# Fitting a minibinder to a SmpA/OmlA domain lipoprotein

A phenylalanine surrounded by charged side chains marks one end of this binding site, and a greasy, leucine-rich helix forms the other. Both belong to the target, the lipoprotein SmpA/OmlA domain-containing protein of Candidatus Methylophosphatis roskildensis.

Target sequence: MRTFTALFAVLATLLGGCTDRPDLQLRLKPGVSTGFDVREAMGTPSMEWKNADGSTTWEFTRMPAGKRNYMATVGADNILREFTQVVSEENFAKVTTGMGKDELRRLLGKPTNTMRLPLKPEDVWSWAYDDVFPREMFFDVTLNNDGKVISTGQRNEYRG

The binder has 91 residues in three helices.

Starting design: HSFKEKKEKREIKMMKKMNPELEKKLDRMLEKLKELGPKEKRQVLKHKKKLLKIILDYAENMKAESKEKQNLMINFVKRAIKKIEKALKEV

A model of the two together, with the target as the first chain:
Amino acid sequence: MRTFTALFAVLATLLGGCTDRPDLQLRLKPGVSTGFDVREAMGTPSMEWKNADGSTTWEFTRMPAGKRNYMATVGADNILREFTQVVSEENFAKVTTGMGKDELRRLLGKPTNTMRLPLKPEDVWSWAYDDVFPREMFFDVTLNNDGKVISTGQRNEYRG
Amino acid sequence: HSFKEKKEKREIKMMKKMNPELEKKLDRMLEKLKELGPKEKRQVLKHKKKLLKIILDYAENMKAESKEKQNLMINFVKRAIKKIEKALKEV
Repeated sequence: MRTFTALFAVLATLLGGCTDRPDLQLRLKPGVSTGFDVREAMGTPSMEWKNADGSTTWEFTRMPAGKRNYMATVGADNILREFTQVVSEENFAKVTTGMGKDELRRLLGKPTNTMRLPLKPEDVWSWAYDDVFPREMFFDVTLNNDGKVISTGQRNEYRG
Repeated sequence: HSFKEKKEKREIKMMKKMNPELEKKLDRMLEKLKELGPKEKRQVLKHKKKLLKIILDYAENMKAESKEKQNLMINFVKRAIKKIEKALKEV
């Protein structure tokens, strides 16, 4: 922290200051932001998990209208540890067979849609993750009747 | 020659404009913190005070290009700390 401008930027971040940056991820910084700051920036969480180490993870969904799910983890001290957009190829690669519904939701957040297959005892959970006109890209996860992942796939659809 | 002076004048002008805006955001934050329970309010205020004290230490010890820039930062940060300390007493 050697320049005056850098010190001022940290001060602005600490006080929840407005910057020229529109990106919410640039306004929340691990180690600096609190859980209060996260909720002020993101609104009401759509899910909350209490973790074994005493931290809390919140889900902020933009589904089904958007293609982004955010996860924020705050420590028991109310300090942000991690803030990540989780609908990503990196996370799709982590979905494995046998994973349950809660594990899946913790990894990717709320799906864009779910459906029960008409001829099989299976559900499909889908995340819209990209949009290259005229196609919309989806990551699909097929779950058996016990709610366990049995397969995954990527698909595209024409929008019209 | 004079581009250093011109840069410094621009930085001082920016700080004089931004400090009131930052103080408005601090006041708004303090008002919104009233909605929290006392435990979380104390956690937030203590954390922000801790970081402001670190910023103050840096500002007091940095190699100042001018006393005016250094004093503008130090004075603002001290005022922010005082407001947070007052809010902590009221928790």

Every structure and outcome here is a computed prediction, and nothing has been measured. Each step edits the best design so far and is compared with it.

## The hydrophobic helix and the flanking salt bridges

Step 1 pairs L22F with K48Q, and the predicted effect is much weaker binding. Binder Leu22, in helix 1, sits against target Phe8, Leu11 and Ala12. Binder Lys48, in helix 2, hydrogen-bonds to the backbone of target Leu14 and forms a salt bridge with Asp37. The variant cannot be placed reliably. A ring may crowd the helix, and glutamine lacks lysine's charge, so either edit could be responsible.

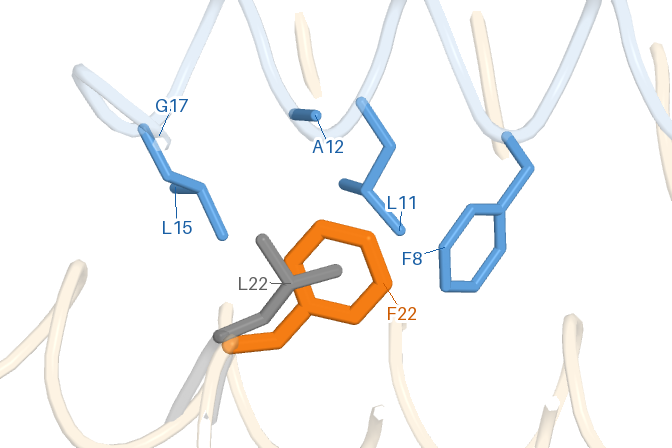
L22F overlaid on the earlier pose near target Phe8, Leu11 and Ala12, with the old side chain gray, the new one orange and target residues blue. Dashes in these pictures mark polar contacts in a single prediction; the text follows the consensus of the predictions, so the two can differ.

In step 2, Y58F would seem to leave predicted affinity about where it was. Binder Tyr58, in helix 2, rests on target Met1 and Leu7, while phenylalanine only grazes Leu7. The hydroxyl appears dispensable, but with no gain the edit is not kept.

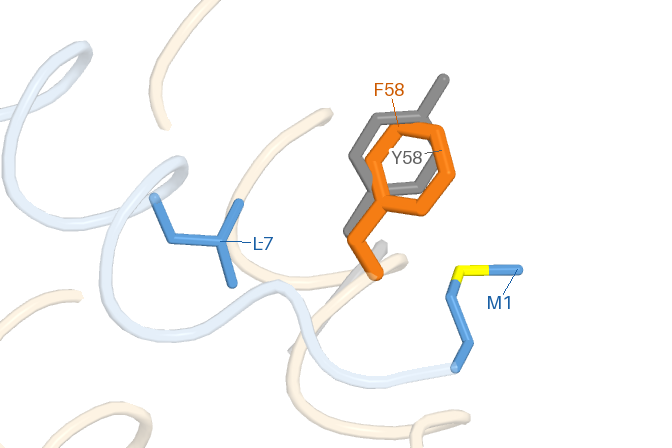
Y58F beside target Met1 and Leu7.

Step 3 models V77T, which appears to leave binding essentially unaffected. Binder Val77, in helix 3, meets target Leu11. Threonine, similar in shape but polar, hardly does, suggesting that this contact contributes little.

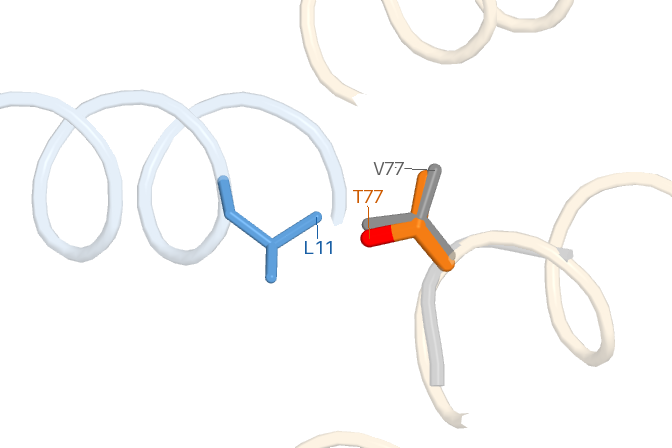
V77T next to target Leu11.

Step 4 combines K32E and E40Y, and the computed outcome is a greatly destabilized complex. Binder Lys32 lies on target Phe36 and pairs with target Glu40, while the binder's own Glu40 pairs with target Arg39. No dependable pose emerges. The edits remove both charge pairings and may set two acids face to face, though their effects cannot be separated.

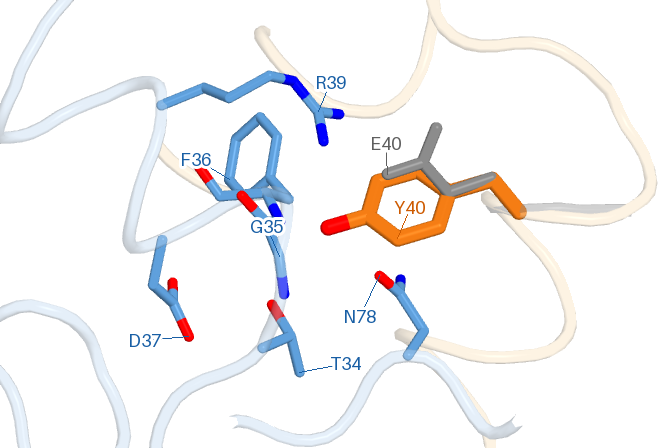
E40Y overlaid on the earlier pose near target Phe36, Arg39 and Asn78.

With M73W introduced in step 5, predicted affinity holds roughly steady. Binder Met73, in helix 3, nestles among target Phe4, Leu7, Phe8 and Leu11. Tryptophan keeps only Phe8 and Leu11, its broad ring perhaps making up for what is lost.

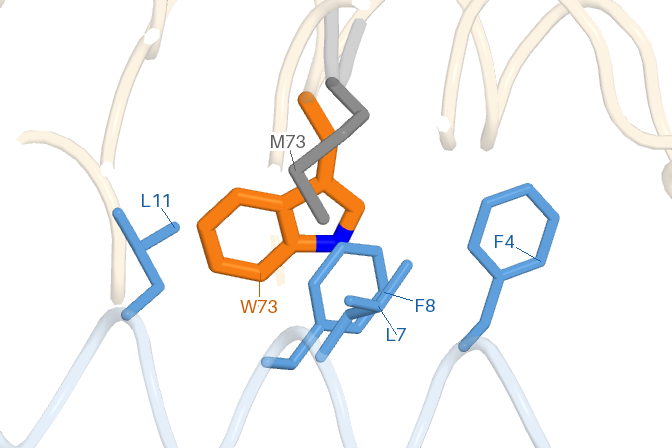
M73W among target Phe4, Leu7, Phe8 and Leu11.

Computationally, the binder carrying L52M in step 6 binds comparably to the best design so far. Binder Leu52, in helix 2, touches target Leu14, and the longer methionine also reaches Leu11 and Leu15. Touching more of the target does not necessarily make a better design.

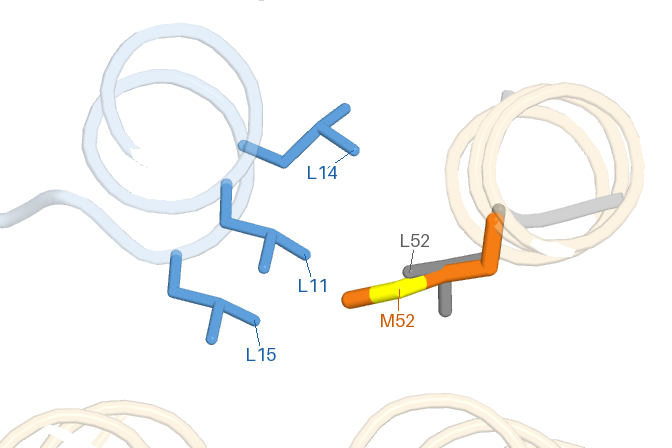
L52M with target Leu11, Leu14 and Leu15.

In step 7, what E40K and K69Q do to predicted binding is weaken it severely. Binder Glu40, in helix 2, pairs with target Arg39, and binder Lys69, in helix 3, leans on target Phe4. The variant's placement is uncertain. Repulsion between the new lysine and the arginine is a plausible cause and fits step 4, but neither step changes binder Glu40 alone.

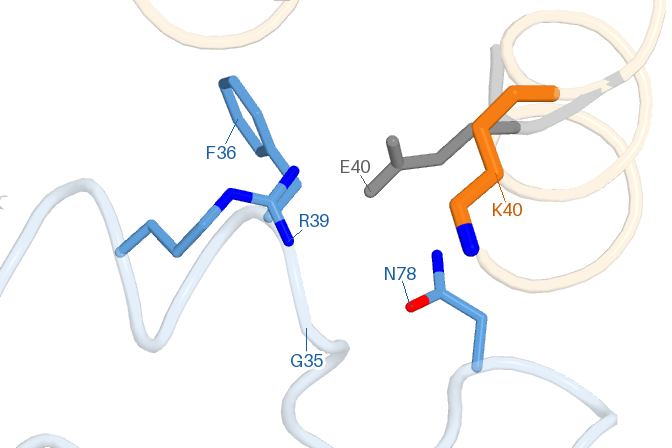
E40K overlaid on the earlier pose near target Phe36 and Arg39.

It would seem that M73K, in step 8, leaves modelled affinity much the same. Of the methionine's partners on the target, lysine retains only Leu7, and binder Met62 and Lys69 lose target Phe4. Since tryptophan is also tolerated, this position looks less demanding than its snug packing suggests.

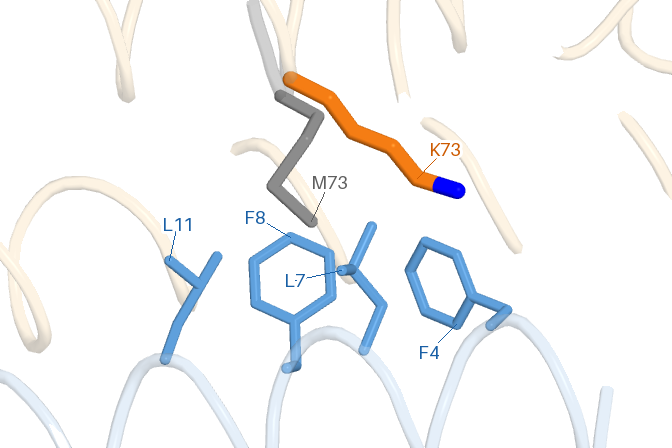
M73K beside target Phe4, Leu7, Phe8 and Leu11.

## The patch around target Thr34 and Phe36, and binder helix 1

Step 9 models L36Y with H47G, and the pair appears to impair binding greatly. Binder Leu36, in a loop, covers target Phe36. Binder His47, in helix 2, hydrogen-bonds to the backbone of target Gly31 and Val32 and contacts Thr34 and Ile79. The variant has no trustworthy pose. Glycine removes that side chain and may loosen the helix, while tyrosine may be too bulky for the loop's position.

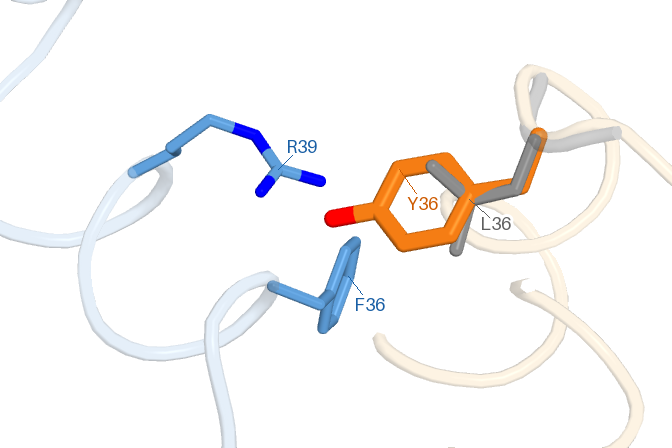
L36Y overlaid on the earlier pose near target Phe36 and Arg39.

The predicted outcome of I12V, in step 10, is an essentially unchanged complex. Neither side chain at this helix 1 position keeps contact with the target, so trimming a carbon probably matters little.

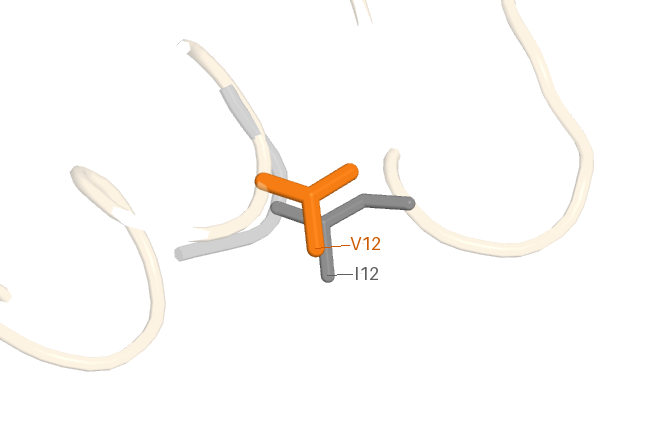
I12V, with no target residue close enough to draw.

With V44Y introduced in step 11, predicted affinity falls sharply. Binder Val44, in helix 2, sits directly on target Thr34, whereas the tyrosine variant finds no convincing placement. Here a single edit is responsible, and the likely reason is that a space suited to valine cannot hold a large ring.

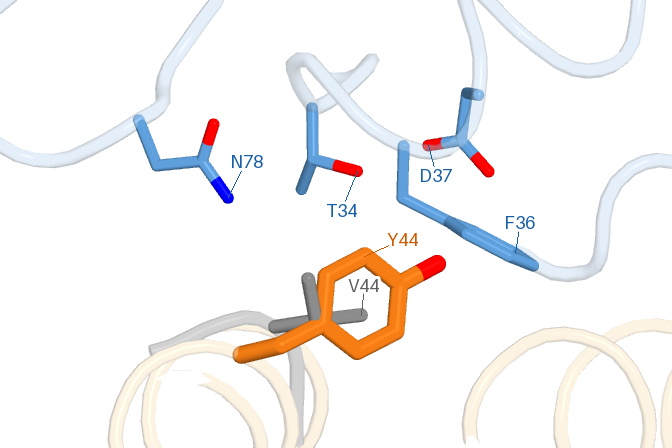
V44Y overlaid on the earlier pose near target Thr34, Phe36, Asp37 and Asn78.

In step 12, the binder carrying K25A is computed to bind more favorably than the best design so far, which until now is the starting one. Binder Lys25, in helix 1, only brushes target Leu15, Gly16 and Gly17. Alanine settles against Gly16, and binder Met29 gains target Cys18. A small, helix-friendly side chain may let this glycine-rich loop come closer. K25A is carried forward.

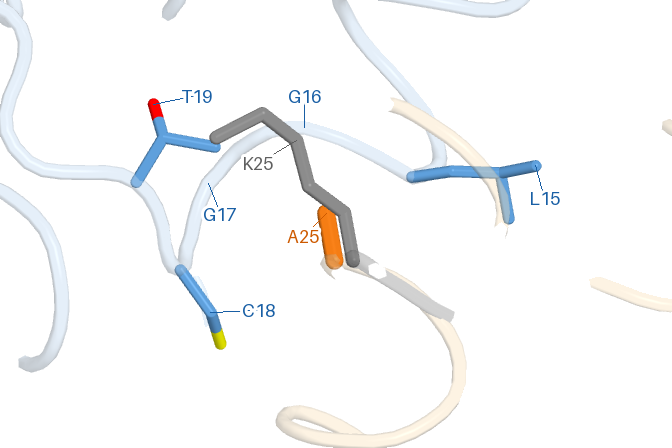
K25A beside target Leu15, Gly16, Gly17 and Cys18.

## The contact faces of binder helices 1 and 2

Step 13 makes L22Y and L52V, whose predicted effect is to weaken binding. Binder Tyr22 keeps the leucine's contacts with target Phe8 and Ala12, but binder Val52 loses target Leu14 and Leu15, which Leu52 touches in the best design so far. Nearby packing shifts too, with binder Phe76 losing target Leu15 and binder Leu26 gaining it. Valine may be too short, although tyrosine could share the blame.

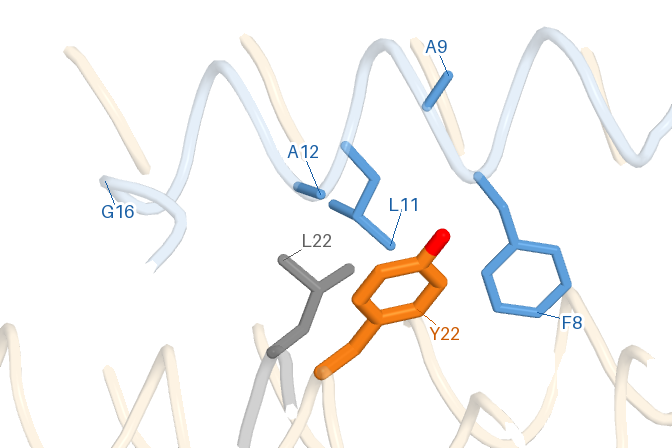
L22Y near target Phe8, Leu11 and Ala12.

In step 14, L33R and Q70S would seem to leave predicted affinity far lower. Binder Leu33, in helix 1, presses on target Phe36, while binder Gln70, in helix 3, has no lasting target contact. The new contacts cannot be modelled with confidence. A charge in the hydrophobic cluster around that phenylalanine is the likelier cause, but it is not tested alone.

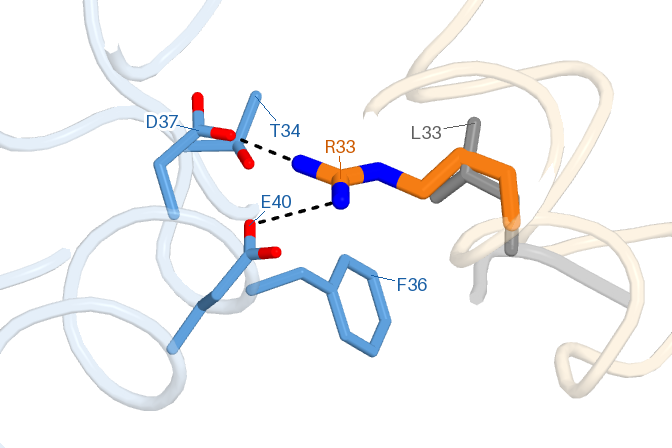
L33R near target Thr34, Phe36, Asp37 and Glu40.

Step 15 models I55T with Y58F, and binding appears largely unaffected. Binder Ile55, in helix 2, lies against target Leu7, Val10 and Leu11, which threonine merely skims. Binder Phe58 keeps target Leu7 but loses Met1. Again, looser packing along this part of the target helix seems to cost little.

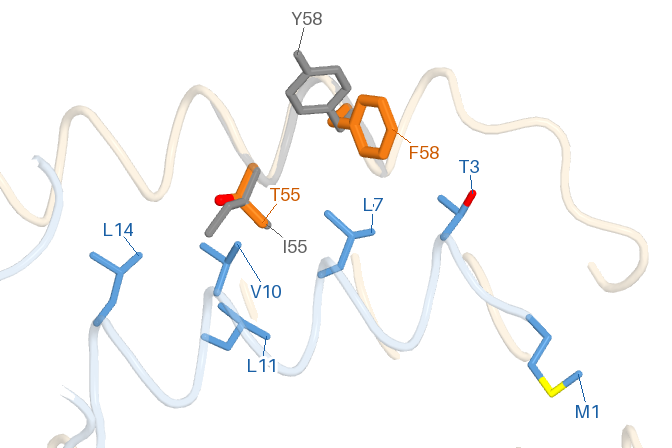
I55T and Y58F with target Met1, Leu7, Val10 and Leu11.

The computed outcome of K48R, in step 16, is a less stable complex. Like the lysine, binder Arg48 contacts target Leu14, hydrogen-bonds to its backbone and pairs with target Asp37. The contacts do not explain the loss, but keeping the charge is evidently not enough.

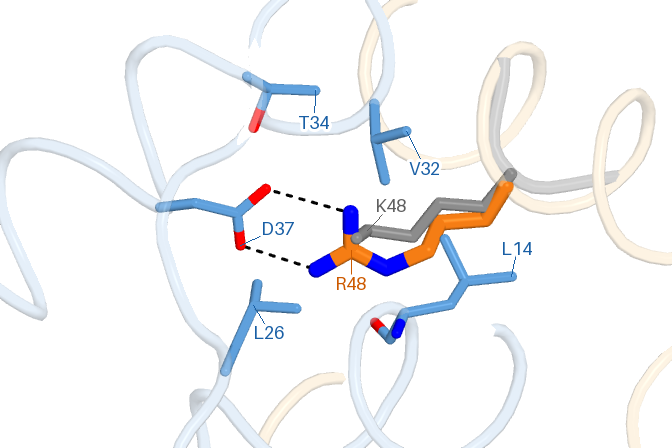
K48R near target Leu14, Val32, Thr34 and Asp37.

With N19I and K41A introduced in step 17, predicted affinity rises. Binder Asn19, in helix 1, scarcely reaches target Phe8, whereas isoleucine rests against it. Binder position 41, in helix 2, has no steady partner before or after. Elsewhere, binder Met15 gains target Phe8, binder Leu26 gains target Leu15, and binder Arg28 hydrogen-bonds to the backbone of target Gly17, while binder Met29 loses target Cys18. Better hydrophobic cover for the aromatic ring is a reasonable explanation, though K41A may help indirectly. Both edits are kept.

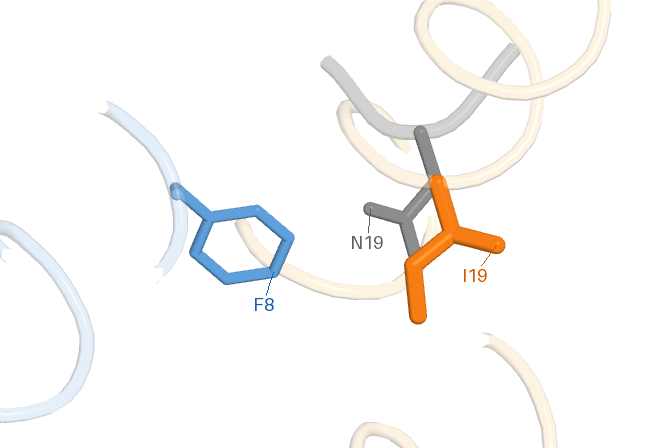
N19I beside target Phe8.

## The whole interface

The best design overall carries N19I, K25A and K41A, and is predicted to bind far better than the start, with a confidently modelled interface.

Final design: HSFKEKKEKREIKMMKKMIPELEKALDRMLEKLKELGPKEARQVLKHKKKLLKIILDYAENMKAESKEKQNLMINFVKRAIKKIEKALKEV

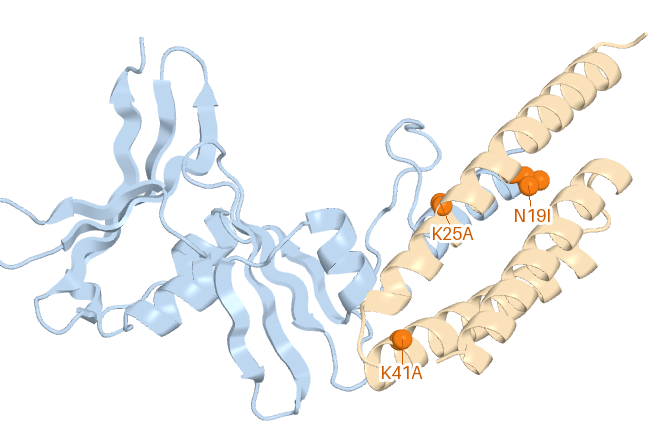
The final complex, with the target pale blue, the binder pale orange and side chains that differ from the start as orange spheres.

Around target Thr34 and Phe36, the predictions favor a close fit with matched charges. On the binder, that means a compact Val44 and lysine rather than arginine at 48, facing target Asp37. On the evidence of paired edits, it also means keeping hydrophobic Leu33 and Leu36, hydrogen-bonding His47, Lys32 opposite target Glu40, and binder Glu40 opposite target Arg39.

Along the target's hydrophobic helix and the loop after it, they favor a small alanine at binder position 25, leucine at 22, leucine or methionine at 52, and isoleucine at 19 together with alanine at 41. Binder positions 12, 55, 58, 73 and 77 tolerate the edits tried without gaining from them. The changes to avoid are bulky rings in close quarters, reversed or newly buried charges near target Phe36, and shortened side chains that must reach target Leu14.